Q: The target is a DUF982 domain-containing protein from Phyllobacteriaceae: MNDRMFDSAVFVKSGDNLVQEITCLEDALEFLYEWPKDRRGPIHQTALRACQRAFDSDYPLSAARDAFSGFAKAARILEEEVSTTMPWMMGRGGEGGGVTA

The starting binder is this nanobody: QVQLVESGGGVVQPGRSLRLSCAASGFTFSDYRAGWYRQAPGKQRELVASISRQGILINYADSVKGRFTISRDNSKNTMYLQMNSLKPEDTAVYYCATESLRIPGQEREEHWGQGTQVTVSS

Backbone model:
């Protein structure tokens, strides 16, 4: 699809034991809109506003990415290093590593 | 089985309208981002419009902004493209497509329809 790409991806833990790669504003906005309403605090609001402003106007992509990363860290879902080993762990009984099985 | 089936194409005069539909089956359509692509003879396939899983985020190619409208109805597993003020340059085979979210270490799932012809000529 057509996306506003970050300089580097942000990796986040999903609610189903997966790691999701957030590469663009659409990824970030969809993640923020899917975040449970009863767990939306000031840091979530800040990230959502920053990402929405960048999507709607010339607000810097880097600032939106930083705000999203800050949300992910505060929510304790941020994966700070790129790692492909997490999908293998999650895929042992699921989709990623065992699609043919 | 996974299927995307486009419909609504045809031959129309410039300035007229068409509405394309894409019916999805065999997978949970609401889990996928979706879009319309087109390919004219001798040209590369290009993105026309894209829509996020919940329909909140929408993008258009510059050439169609203001004339085309993408939408989706997840309860009917269907995506639409309303094409107004059609021009000869819009003549192409139109494809619907879906894609999954990005997961590290996994290839992103993509699904494609077979396409529907749209011809705009006087």
């Amino acid at each position: 699809m057509n996306d506003r790409m970050f300089d580097s991806a942000v990796f986040v833990k999903s609610g189903d034991n997966l790691v999701q790669e957030i590469t663009c504003l659409e990824d970030a906005l969809e993640f923020l809109y899917e975040w449970p309403k009863d767990r939306r605090g000031p840091i979530h609001q800040t990230a959502l506003r920053a990402c929405q402003r960048a999507f709607d106007s010339d607000y810097p992509l880097s600032a939106a990415r930083d705000a999203f990363s800050g949300f992910a860290k505060a929510a304790r879902i941020l994966e700070e290093e790129v790692s492909t080993t997490m999908p293998w762990m999650m895929g042992r009984g699921g989709e990623g590593g065992g699609v043919t099985a | 089985q996974v299927q995307l089936v486009e419909s609504g194409g045809g031959v129309v005069q410039p300035g007229r309208s068409l509405r394309l539909s894409c019916a999805a089956s065999g997978f949970t359509f609401s889990d996928y981002r979706a879009g319309w692509y087109r390919q004219a003879p001798g040209k590369q396939r290009e993105l026309v419009a894209s829509i996020s899983r919940q329909g909140i985020l929408i993008n258009y190619a510059d050439s169609v902004k203001g004339r085309f409208t993408i939408s989706r109805d997840n309860s009917k597993n269907t995506m639409y493209l309303q094409m107004n003020s059609l021009k000869p340059e819009d003549t192409a085979v139109y494809y619907c497509a879906t894609e999954s979210l990005r997961i590290p270490g996994q290839e992103r799932e993509e699904h494609w329809g077979q396409g529907t012809q749209v011809t705009v000529s006087s």

A: Every structure and outcome discussed here is computed rather than measured, so the effects are plausible but unverified.

Q: Numbering sequentially, binder G35 in CDR1 only grazes target M1. Tell me whether G35->N affects binding.

A: It isn't predicted to. Asparagine finds no lasting contact with the target, and the starting design remains the reference.

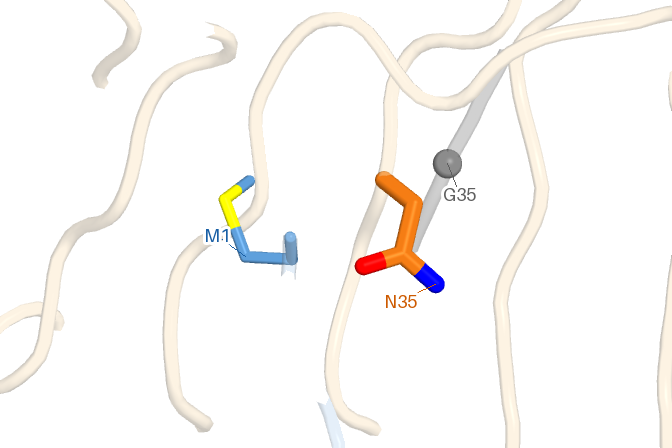
G35->N near target M1, with the old side chain gray, the new one orange and target residues blue. In every panel, a dashed line is a polar contact in that particular model; the text goes by what most predictions agree on, which may be fewer bonds.

Q: I56 in CDR2 rests against target Y33. Does the I56->D variant bind less or more avidly than the reference?

A: More avidly, by prediction, so it becomes the reference. Aspartate still touches Y33, and binder R53 gains packing against target E30. The contacts don't clearly explain why an acid helps here.

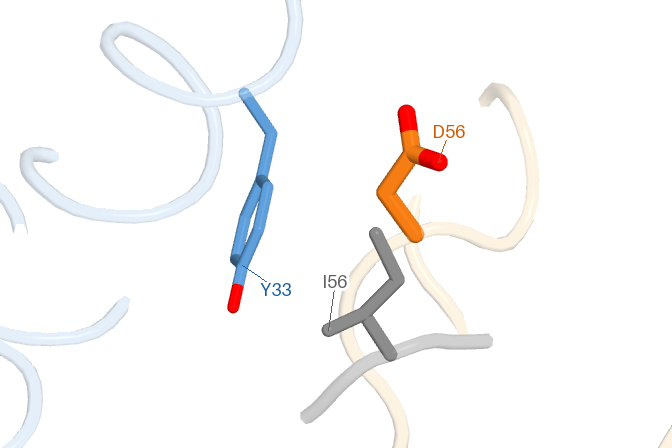
I56->D beside target Y33.

Q: E99 in CDR3 touches target M1. Explain what E99->R does.

A: It impairs predicted binding. Arginine still touches M1, but the binder shifts, and its R102 trades a hydrogen bond to target T23 for a salt bridge to E21. The charge reversal may unsettle the fit.

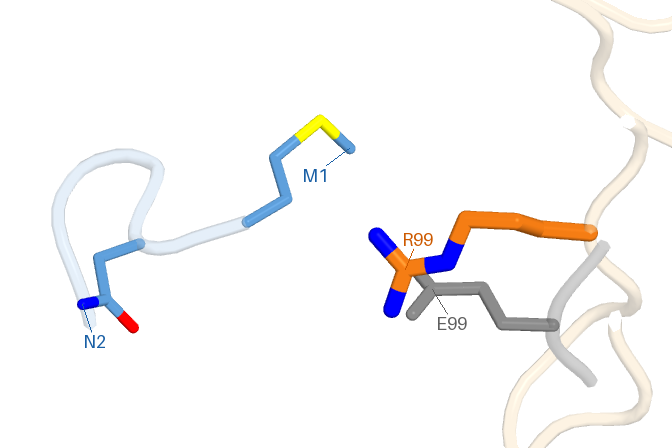
E99->R with target M1 and N2.

Q: N59 in CDR2 lies against target F55. Does N59->V affect binding?

A: Not in the predictions, so asparagine stays. Valine also meets F55, suggesting that this contact needs no amide.

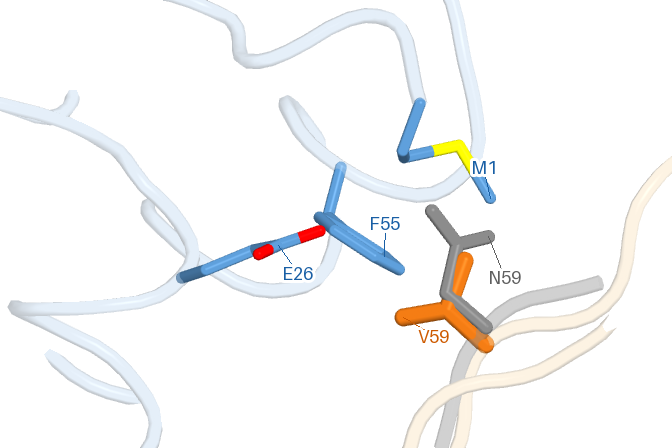
N59->V with target M1, E26 and F55.

Q: S52 in CDR2 contacts target E30. Is binding weaker or stronger with S52->N?

A: Weaker, as modelled. Asparagine keeps that contact, but binder R53 loses its packing against E30, and binder L57 leaves target E26 and F55. The larger side chain probably crowds its neighbours.

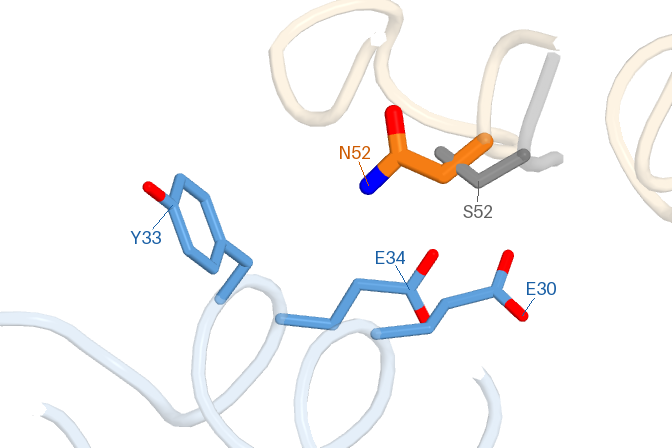
S52->N with target E30, Y33 and E34.

Q: R33 in CDR1 forms salt bridges with target D27 and E30. What does R33->Y do?

A: It greatly impairs predicted binding, and no reliable bound arrangement emerges. Neutral tyrosine cannot form those salt bridges, which likely anchor the binder on this acidic helix.

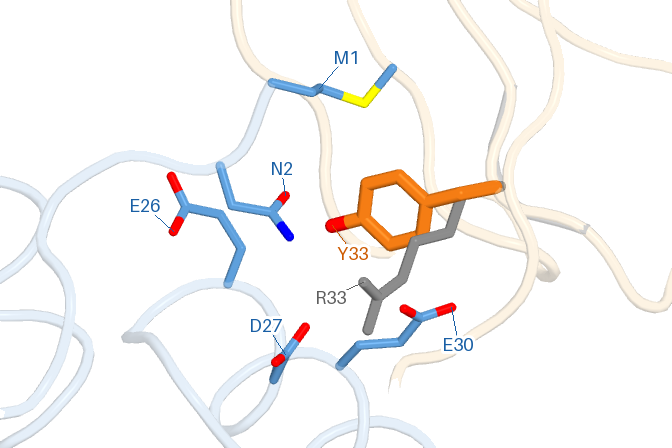
R33->Y laid onto the earlier pose, with target M1, N2, E26, D27 and E30.

Q: R53 in CDR2 pairs with the charges of target E30 and E34 and has a backbone hydrogen bond to E30. Tell me whether R53->Y matters.

A: It seems to: predicted binding weakens sharply, and the binder's placement becomes uncertain. Losing the charge while adding a rigid ring is a plausible cause.

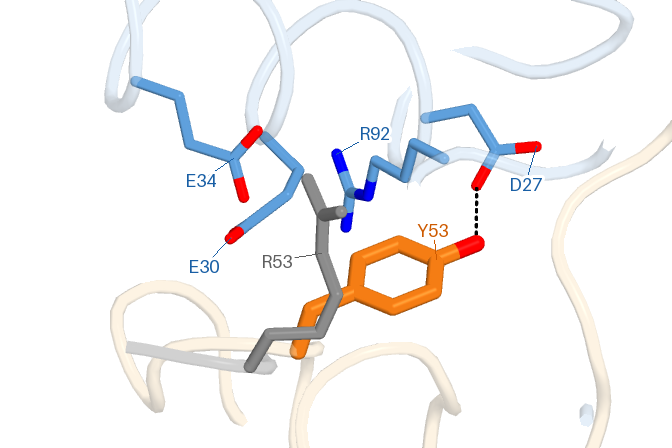
R53->Y with target D27, E30, E34 and R92.

Q: L57 in CDR2 nestles among target E26, L29 and F55. Does the L57->N variant bind less or more avidly?

A: Far less avidly, by prediction, with no dependable pose. A polar amide probably suits the hydrophobic L29 and F55 poorly.

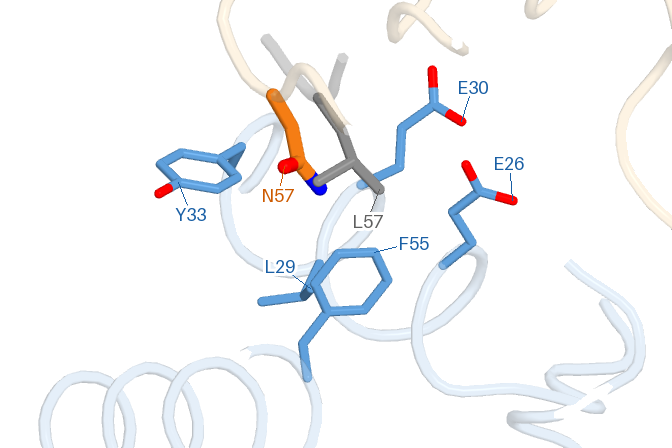
L57->N with target E26, L29, E30, Y33 and F55.

Q: Returning to binder R53 and its salt bridges to target E30 and E34, explain what R53->L does.

A: It impairs modelled binding. Leucine retains the backbone hydrogen bond and packing at E30, but both bridges vanish, as does binder R33's bridge to E30. Packing apparently cannot replace charge.

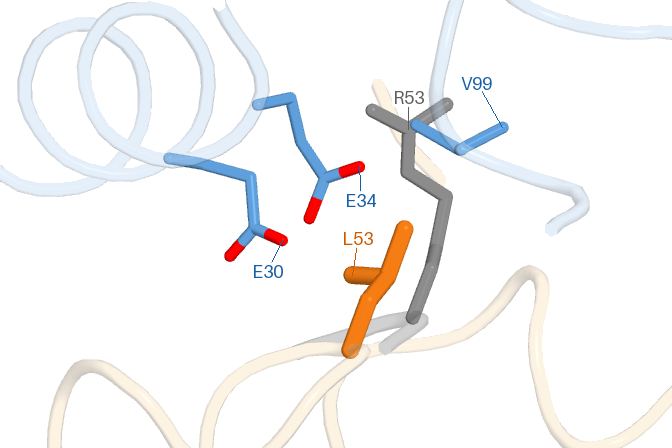
R53->L with target E30, E34 and V99.

Q: P104 in CDR3 touches target F11, V19, Q20, E21 and V82. Does P104->V affect binding?

A: Predicted binding improves, and the mutation joins the reference. In a shifted pose, valine rests on F11 and V19 and forms a backbone hydrogen bond with V19. Unlike proline, it has a backbone NH, which likely lets it pair with the target's strand.

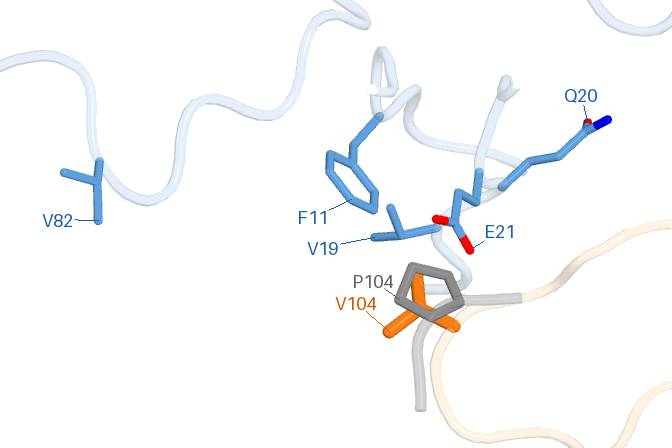
P104->V with target F11, V19, Q20, E21 and V82.

Q: Binder N59 still meets target F55. Is binding looser or tighter with N59->G?

A: About equal, as computed, so the reference stands. Glycine makes no persistent contact, suggesting that this side chain contributes little.

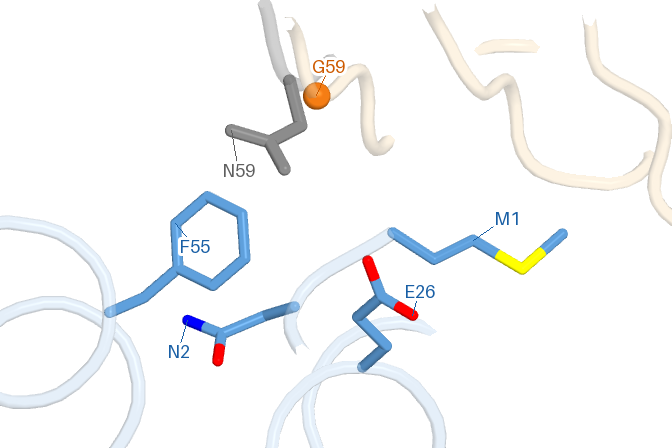
N59->G with target M1, N2, E26 and F55.

Q: Binder R53 now has its salt bridge with target E30 alone. What does R53->G do?

A: It is expected to impair binding. The backbone hydrogen bond survives, but the bridge and packing go, and the pose moves. Again, the charged side chain seems to matter.

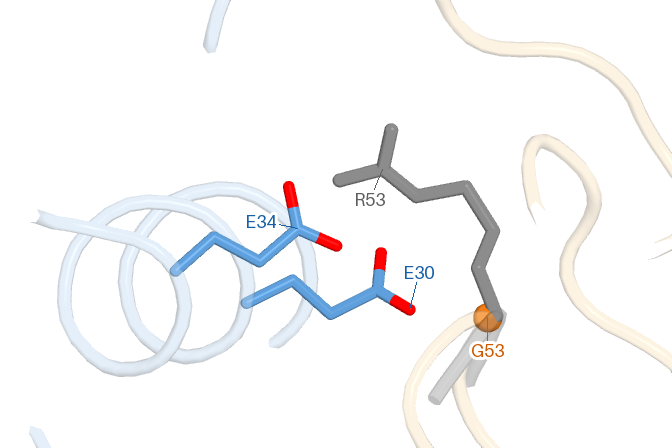
R53->G with target E30 and E34.

Q: R102 in CDR3 hydrogen-bonds to target E21, backbone to backbone. Tell me whether R102->F changes binding.

A: It seems to: predicted binding weakens greatly. The ring settles against target S14, L18 and Q20, while binder L101 and I103 take over the backbone bonds to target E21 and V19. Accommodating the ring may pull the loop out of register by one residue.

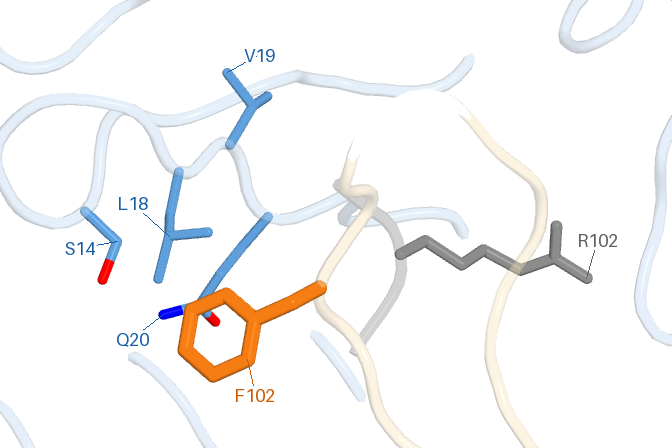
R102->F with target S14, L18, V19 and Q20, the old binder laid onto the new pose.

Q: Starting from that same backbone bond to target E21, does the R102->K variant bind less or more avidly?

A: About equally, by prediction, so arginine stays. Lysine keeps the bond and lies against E21. Another long, positive side chain apparently preserves the register.

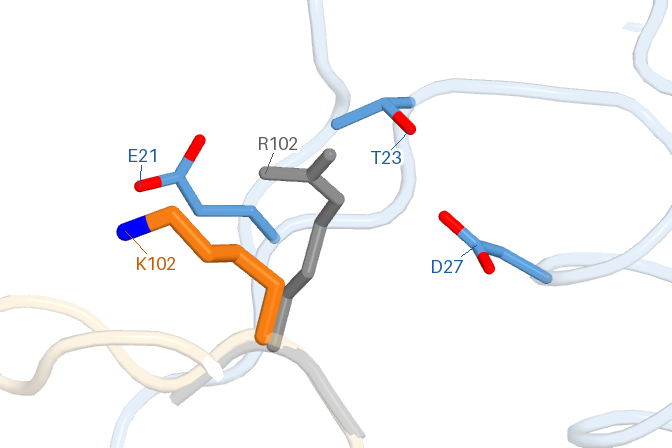
R102->K with target E21, T23 and D27.

Q: L101 in CDR3 just brushes target Q20 and E30. Explain the effect of L101->N.

A: It impairs computed binding. Asparagine contacts Q20, and the binder shifts. Leucine may help shape the loop, though the contacts leave the cause unclear.

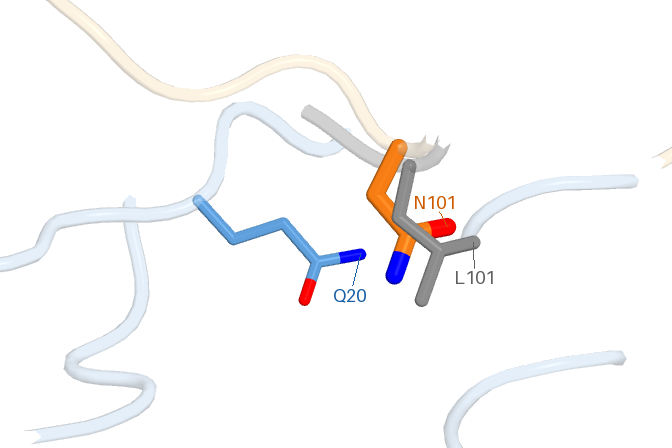
L101->N with target Q20, the old binder laid onto the new pose.

Q: Binder S52 sits against target E30. Does S52->H make a difference?

A: Predicted binding weakens severely, although histidine reaches target E26 as well as E30. Together with the asparagine result, this suggests little room at this position.

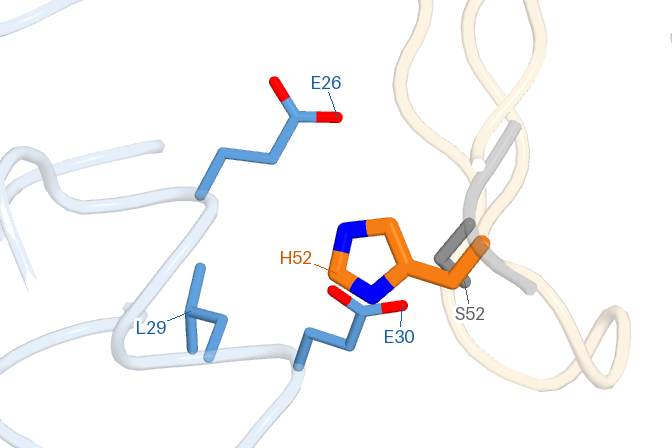
S52->H with target E26, L29 and E30.

Q: I103 in CDR3 leans on target L18 and Q20. Does the I103->F variant bind less or more avidly?

A: More avidly, as modelled, and it becomes the reference. Phenylalanine keeps both partners, and binder V104 adds contact with target E21. The broad ring may cover the strand's surface better.

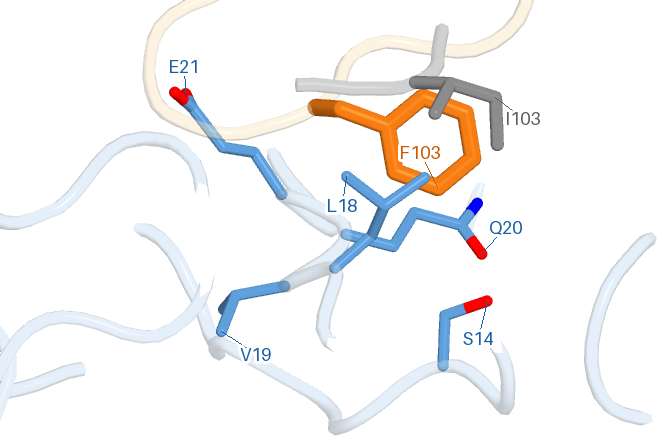
I103->F with target S14, L18, V19, Q20 and E21.

Q: Binder L57 now touches target E26, L29, Y33 and F55. What does L57->F do?

A: It greatly impairs predicted binding. The same partners remain, and binder R53 even regains its bridge to target E34, so the contacts don't explain the loss. The site may require leucine's shape as well as its hydrophobicity.

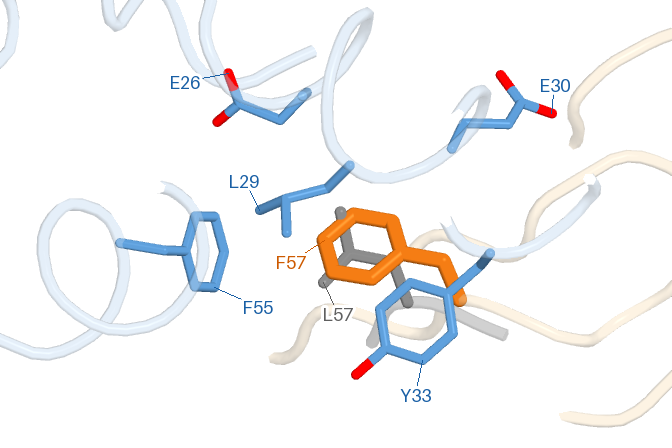
L57->F with target E26, L29, E30, Y33 and F55.

Q: Binder V104 contacts target F11, V19 and E21 and pairs with V19's backbone. Tell me whether V104->W affects binding.

A: It seems to: modelled binding weakens. Tryptophan keeps those interactions and also reaches target V82, M86 and P87. Fitting its bulk may cost more than the added contact returns.

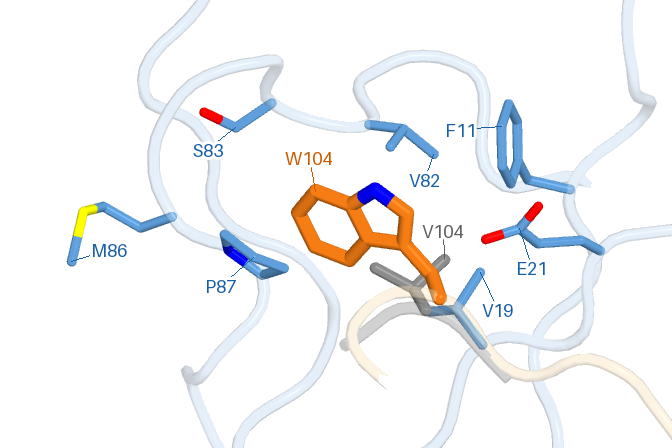
V104->W with target F11, V19, E21, V82, S83, M86 and P87.

Q: Which design comes out best across the trials?

A: The one carrying I56->D/I103->F/P104->V, which has a confidently modelled interface and is predicted to bind far better than the start: QVQLVESGGGVVQPGRSLRLSCAASGFTFSDYRAGWYRQAPGKQRELVASISRQGDLINYADSVKGRFTISRDNSKNTMYLQMNSLKPEDTAVYYCATESLRFVGQEREEHWGQGTQVTVSS

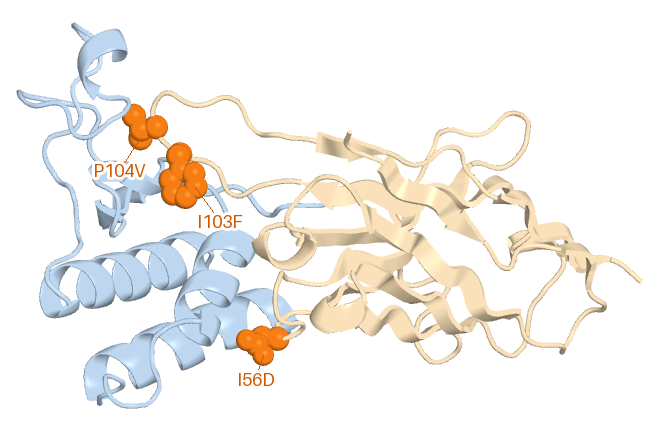
The final complex, with the target pale blue, the binder pale orange and the mutated side chains as orange spheres.

Q: What does this target want from a binder?

A: At the target's acidic helix, the predictions favor arginines at binder positions 33 and 53, with R33 pairing with target D27 and both with E30. Nearby they favor a small serine at 52 and leucine at 57, against target L29, Y33 and F55. Aspartate is preferred to isoleucine at 56 despite lying near target E34, and glutamate to arginine at 99, so positive charge seems useful only in particular places.

Along the target's strand, they favor backbone pairing from binder 102 and 104 to target E21 and V19, supported by leucine at 101, arginine or lysine at 102, phenylalanine at 103 and valine at 104. Binder positions 35 and 59 tolerate the mutations tried.

They argue against removing either anchoring arginine, enlarging 52, putting asparagine at 57 or 101, and placing bulky aromatic rings at 57, 102 or 104.